Design review of an antibody Fv against a UPF0147 family protein

Target, a UPF0147 family protein from a Candidatus Woesearchaeota archaeon: MTDAIAEAILALEELKEDTNLPKNMKQKIMQIITDLQTKGKSSLSISKIVNALEEISEDMNLQSYTRTQLFNIVSILEAV

Starting Fv, numbered sequentially along each chain: VH: QVQLQQSGAELMKPGASVKISCKATGYTSTSNIIEWVKQRPGHGLEWIGEIDPGSGRTNYNEKFKGKATFTADTSSNTAYMQLSSLTSEDSAVYYCARRVFEKRKFLTYWGQGTSVTVSS VL: DIKMTQSPSSMYASLGERVTITCKASQDIYKLLSWFQQKPGKSPKTLIYRASSLHDGVPSRFSGSGSGQDYSLTISSLEYEDMGIYYCLQFSRYVSTFGSGTKLEIK

Structure prediction before any mutation:
């Protein structure tokens, strides 16, 4: 597992525990963590995960904390 | 190019309230946050809080809850900070800053500052 | 809230010298840290975003590094115009916090 994938998972775990996170958003984040843990070694899998994160980040109801974390995680993963 | 223009200097009496404006001009990204920062003479920078102008959502440093109140008017691209129950400890330069989220960048642009002086 | 411990609080350095300023966070901030420069009477200027990326128009002698809780700003060769006060800011939580600042003087 690359340092970037491990770093992204740590950040996603922190975000998942945010009590202000809507339930459907938490479920999407949990799936992304699972995908990174099981599928995250291929560049194609990383690209799909980045696209999913970007789609989540465009939700107009997100708090700035959530949007900041999602953009940061995208930046971490794209450095792979 | 993003520019932030703040309202002019204010001389205030203790107990009064003041409202500082911060107008954004130029390109506005899909995501931006207006932050407010305090700097007393000879002191460092202190984060007061932030507002998302699109949603109106705010986050405050606990120290400033009850002191500072943020609002925004999206039609004029202007954010406001009101300071209430002024004391000499509120005498400072107040900055607004705009954090822009553009893909992989976290750019921050600063206003020119607004001096508030509270005289006894 | 995350405490940012910035050091040194002030320093003197010679022209052309390599200068390093540090900030330590009380918890992991996931590289969500910016560096600012402030000259007397002026607004802060952003130097570095996301720990290591240069903001637009910033000279390449400035660099940032770090991860987790430990971050640094380096000026590879000090120039006279680099005098001022330097601040870090973490924005990894709902509440952002500044470091206490480092005053950099030449000589």
């Amino acid at each position: 597992m690359t340092d970037a994938i491990a770093e992204a998972i740590l950040a996603l775990e922190e975000l998942k525990e945010d009590t202000n996170l809507p339930k459907n958003m938490k479920q999407k984040i949990m799936q992304i963590i699972t995908d990174l843990q099981t599928k995250g070694k291929s560049s194609l899998s990383i690209s799909k995960i980045v696209n999913a994160l970007e789609e989540i980040s465009e939700d107009m109801n997100l708090q700035s904390y959530t949007r900041t974390q999602l953009f940061n995680i995208v930046s971490i993963l794209e450095a792979v | 190019q993003v520019q932030l223009q703040q309202s002019g200097a204010e001389l205030m009496k203790p107990g009064a309230s003041v409202k500082i404006s911060c107008k954004a001009t130029g390109y506005t990204s899909t995501s931006n946050i207006i932050e407010w920062v305090k700097q007393r003479p000879g002191h460092g920078l202190e984060w007061i809080g932030e507002i998302d102008p699109g949603s109106g959502r705010t986050n405050y440093n606990e120290k400033f809850k009850g002191k500072a109140t943020f609002t925004a008017d999206t039609s004029s691209n202007t954010a406001y900070m009101q300071l209430s129950s002024l004391t000499s400890e509120d005498s400072a330069v107040y900055y607004c800053a705009r954090r822009v989220f553009e893909k992989r960048k976290f750019l921050t642009y600063w206003g020119q500052g607004t001096s508030v002086t509270v005289s006894s | 809230d995350i405490k940012m411990t910035q050091s040194p609080s002030s320093m003197y350095a010679s022209l052309g010298e390599r200068v390093t300023i540090t900030c330590k966070a009380s918890q992991d901030i996931y590289k969500l840290l910016s560096w600012f420069q402030q000259k007397p009477g002026k607004s802060p200027k952003t130097l570095i975003y996301r720990a290591s990326s240069l903001h637009d128009g910033v000279p390449s002698r400035f660099s940032g590094s770090g991860s987790g809780q430990d971050y640094s700003l380096t000026i590879s060769s000090l120039e006279y115009e680099d005098m001022g006060i330097y601040y870090c800011l973490q924005f990894s939580r709902y509440v952002s916090t500044f470091g206490s600042g480092t005053k950099l003087e030449i000589k």

All structures and binding outcomes here were computed rather than measured.

Round 1. Under VL S92N and VL Y94V, both in CDR-L3, predicted binding was far worse. The backbone of S92 had hydrogen-bonded to target Q69, while Y94 had hydrogen-bonded to target D18 and N20 and packed against D18, Q63 and Y65. The variant had no reliable placement on the target. Valine lacks tyrosine's reach and hydroxyl, a plausible cause, but the swaps were not separated. Both were dropped.

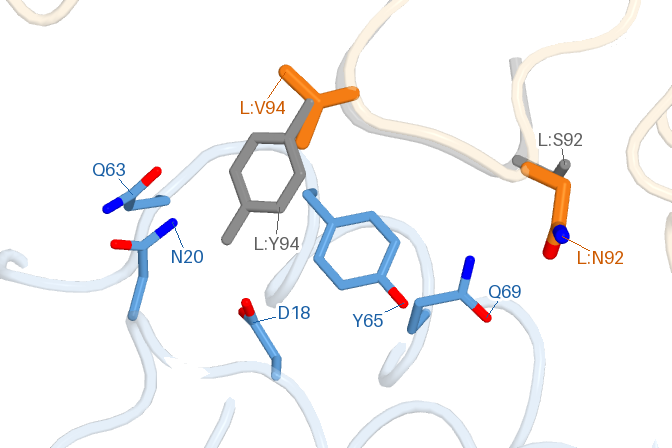
VL S92N and Y94V laid onto the earlier pose near target D18, N20, Q63, Y65 and Q69, with old side chains gray, new ones orange and target residues blue. Here and below, any dashes link polar atoms that lie close in one sampled model; the description keeps to bonds found in a majority of the models.

Round 2. The VH F106L variant's predicted grip was tighter than before. In CDR-H3, phenylalanine had rested against target T68, F71 and N72, whereas leucine kept only F71. Lost contacts do not explain a gain, though an aliphatic side chain may fit beside the target's ring more comfortably. This became the running best.

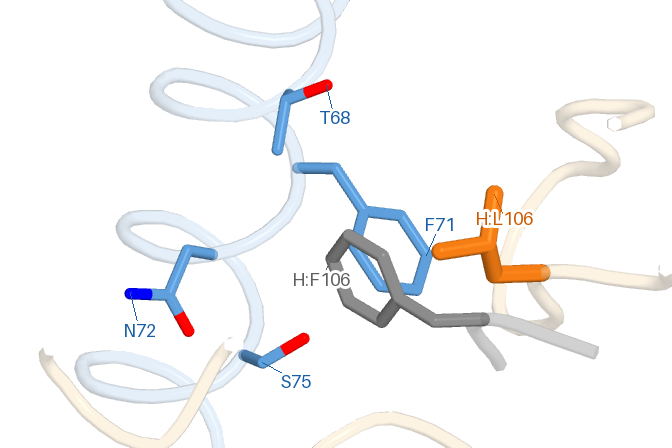
VH F106L with target T68, F71, N72 and S75.

Round 3. VL F91Q yielded a much looser predicted binder. The CDR-L3 ring had packed against target T68, and with glutamine no convincing complex emerged. A flexible polar amide was probably a poor substitute for a rigid nonpolar surface. F91 stayed.

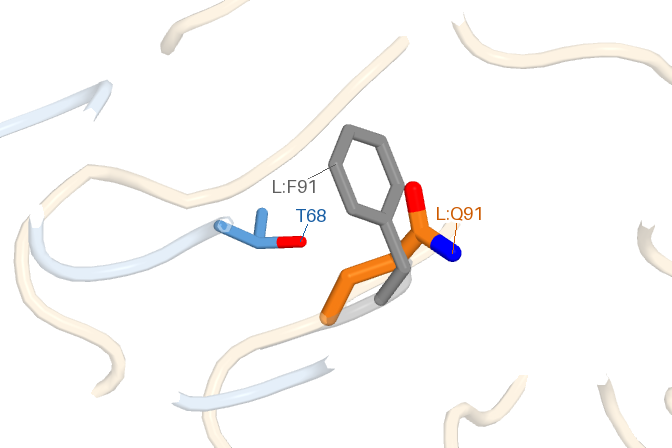
VL F91Q with target T68.

Round 4. As a result of VH K103L, predicted affinity decreased. This CDR-H3 lysine had only grazed target F71, and leucine made no lasting contact, although VL Y30 gained a hydrogen bond to target E14. These changes left the decline unexplained, and the lysine was kept.

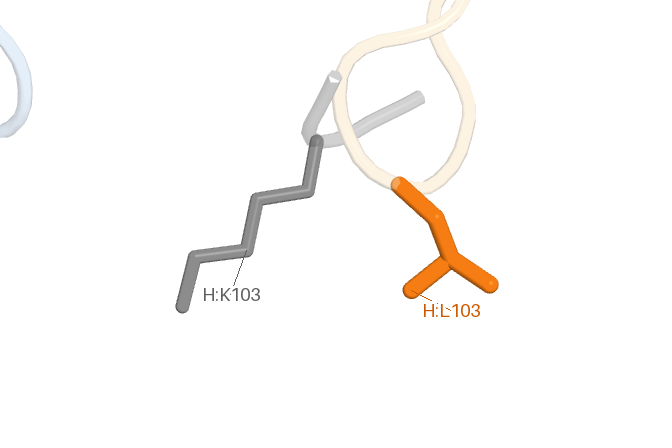
VH K103L, with the old binder laid onto the new pose and no target residue near enough to draw.

Round 5. The variant with VH E50L and VH K105Y was predicted to bind less avidly than the running best. E50, in CDR-H2, had hydrogen-bonded to target S64, which leucine's side chain cannot do, and L50 merely brushed target Y65. In CDR-H3, the lysine's faint touch on target F71 gave way to no consistent contact. The Fv also sat differently on the target, and neither swap could be blamed alone. Both were discarded.

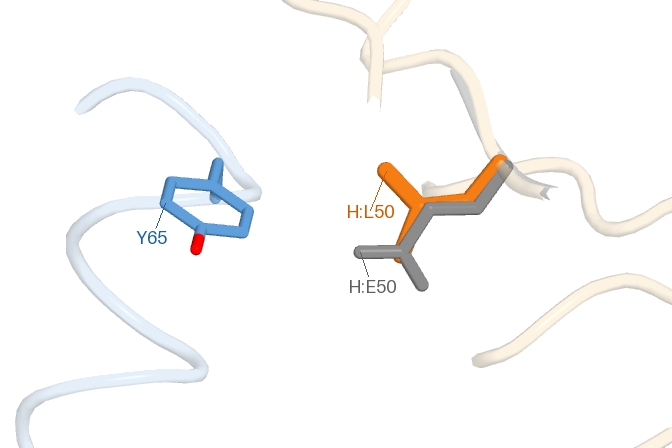
VH E50L near target Y65, with the old binder laid onto the new pose.

Round 6. Under VH K105G, modelled binding was far worse. The lysine had scarcely reached target F71, yet the glycine variant could not be placed with confidence. So small a contact hardly accounted for this. Lysine may have supported the shape or charge of CDR-H3, which would also fit the preceding round. It was retained.

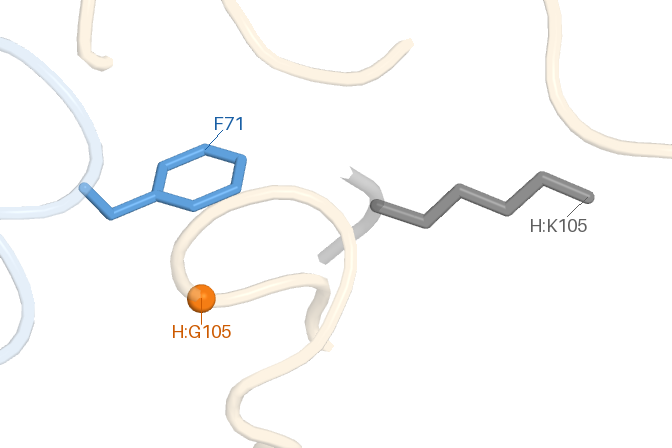
VH K105G laid onto the earlier pose, with target F71.

Round 7. The VH R57N variant's computed grip was no tighter or looser than before. The CDR-H2 arginine had packed against target Q63, while the shorter asparagine skimmed the target's loop at N61, L62 and Q63. That packing apparently mattered little here. The running best kept arginine.

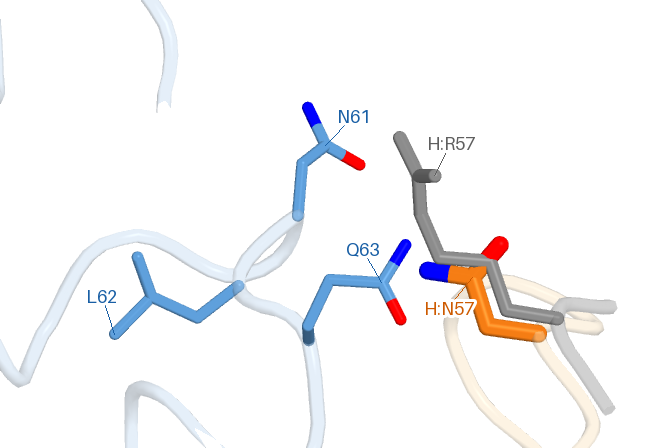
VH R57N with target N61, L62 and Q63.

Round 8. VL S92G yielded a looser predicted binder. The backbone hydrogen bond from this CDR-L3 position to target Q69 survived, and VL K31 gained packing against target E7, so the contacts offered no explanation. Glycine may have made the loop too flexible. Serine stayed.

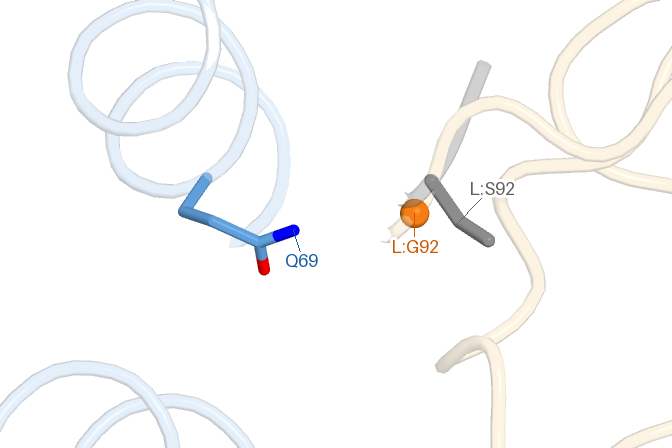
VL S92G with target Q69.

Round 9. As a result of VH I33Y and VL Y30S, predicted affinity increased. In CDR-H1, isoleucine had packed only against target S64. Tyrosine spread across target Q63, S64 and R67 and hydrogen-bonded to R67, its ring and hydroxyl suiting this polar patch. In CDR-L1, serine preserved the backbone hydrogen bond to target N72, which needed no ring. The new contacts pointed to VH Y33, but neither swap was tested alone. Both were carried forward.

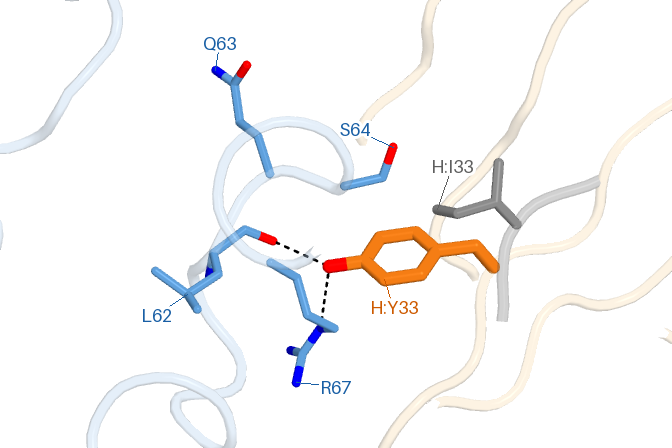
VH I33Y with target L62, Q63, S64 and R67.

Round 10. The VL L32N variant was predicted to bind far less avidly than the running best. This CDR-L1 leucine had lain against target T68 and N72, and asparagine left no trustworthy pose. As with VL F91Q, an amide had replaced a hydrophobic group beside T68, suggesting that this stretch of helix needed nonpolar cover. Leucine was kept.

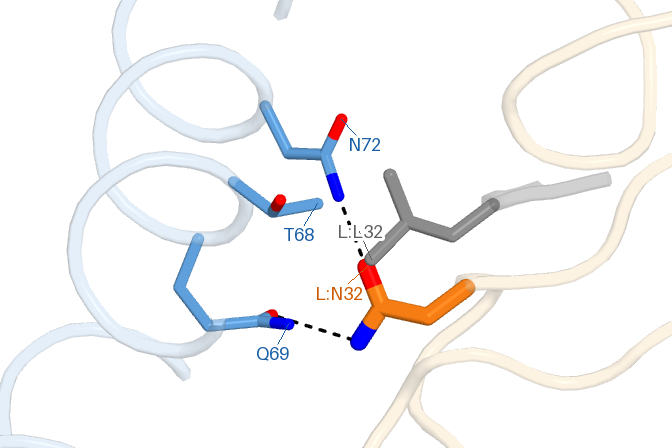
VL L32N with target T68, Q69 and N72.

Round 11. Under VH E102R, predicted binding was essentially unaffected. Neither glutamate nor arginine at this CDR-H3 position engaged the target consistently, which probably explained why reversing the charge mattered so little. The swap was not adopted.

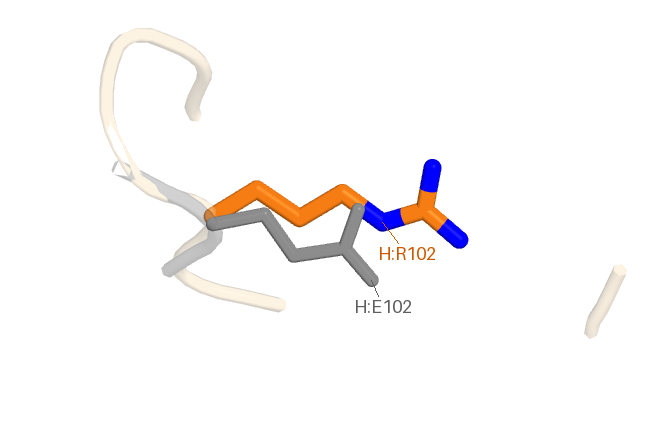
VH E102R, with no target residue near enough to draw.

Round 12. The VH S31Y variant's predicted grip was tighter than before. The CDR-H1 serine had only just reached target R67. Tyrosine packed against target E58, M60 and R67 and hydrogen-bonded to the backbone of E58. Its ring likely profited from the nonpolar portions of these long side chains, with the hydroxyl available to anchor it. This became the running best.

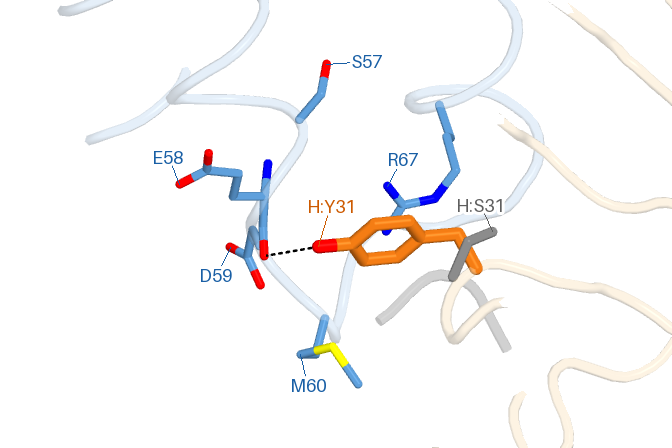
VH S31Y with target S57, E58, D59, M60 and R67.

Round 13. VH L106M yielded a binder predicted to be equivalent to the running best. Methionine packed against target F71 as leucine had, and VH R99 gained a hydrogen bond to target T68 without evident benefit. Either aliphatic side chain seemed to serve at this CDR-H3 position. Leucine remained.

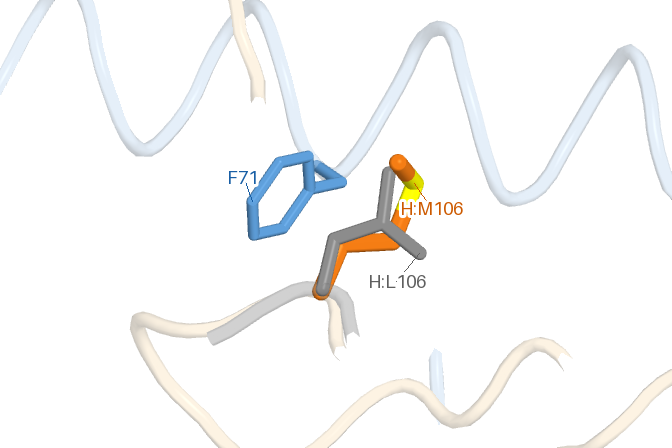
VH L106M with target F71.

Round 14. As a result of VH R57D, predicted affinity decreased. In the running best, this CDR-H2 arginine hydrogen-bonded to the backbone of target N61 and packed against Q63, whereas aspartate made only glancing contact with both. Similarly short asparagine had been tolerated, albeit in an earlier design, so the trouble may have been negative charge near a target stretch bearing E58 and D59. Arginine stayed.

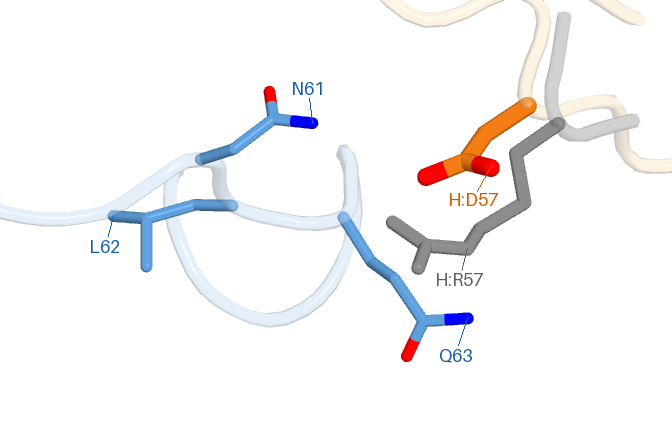
VH R57D with target N61, L62 and Q63.

Round 15. The VL R50N variant was predicted to bind far less avidly than the running best. The CDR-L2 arginine had hydrogen-bonded to target N72 and packed against S75. Asparagine lost both and only brushed target F71, probably because it was too short to span the gap. The swap was dropped.

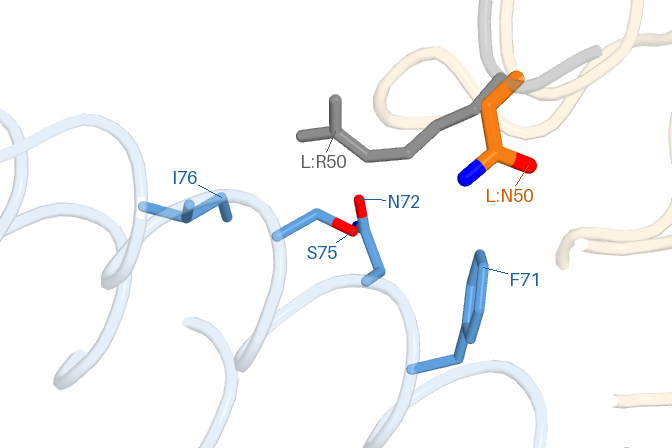
VL R50N with target F71, N72, S75 and I76.

The overall best came from round 12 and carried VH S31Y, I33Y and F106L with VL Y30S. It had a confidently modelled interface and was predicted to bind far better than the starting Fv.

Final sequence: VH: QVQLQQSGAELMKPGASVKISCKATGYTSTYNYIEWVKQRPGHGLEWIGEIDPGSGRTNYNEKFKGKATFTADTSSNTAYMQLSSLTSEDSAVYYCARRVFEKRKLLTYWGQGTSVTVSS VL: DIKMTQSPSSMYASLGERVTITCKASQDISKLLSWFQQKPGKSPKTLIYRASSLHDGVPSRFSGSGSGQDYSLTISSLEYEDMGIYYCLQFSRYVSTFGSGTKLEIK

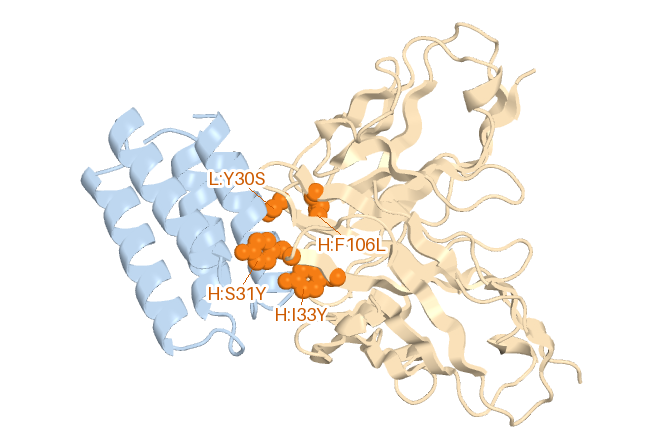
The final complex, with the target pale blue, the Fv pale orange and side chains that differ from the start as orange spheres.

The predictions favored nonpolar cover on the target helix at T68, F71 and N72, supplied by VL L32, VL F91, VH F101 and leucine or methionine at VH 106. They also favored the long hydrogen-bond donor VL R50 reaching target N72. Toward target E58, M60, Q63, S64 and R67, the preferred design offered tyrosines at VH 31 and 33, combining packing with hydrogen bonds, though only the first was tested alone.

That design also kept polar partners whose individual worth was not isolated: VL Y94 for target D18 and N20, VH E50 for target S64, and VH R104 in salt bridges with target E54 and E78. The predictions disfavored amides at VL 32, 50 and 91, aspartate at VH 57, leucine at VH 103, and glycine at VL 92 or VH 105, even where the original side chain appeared to do little.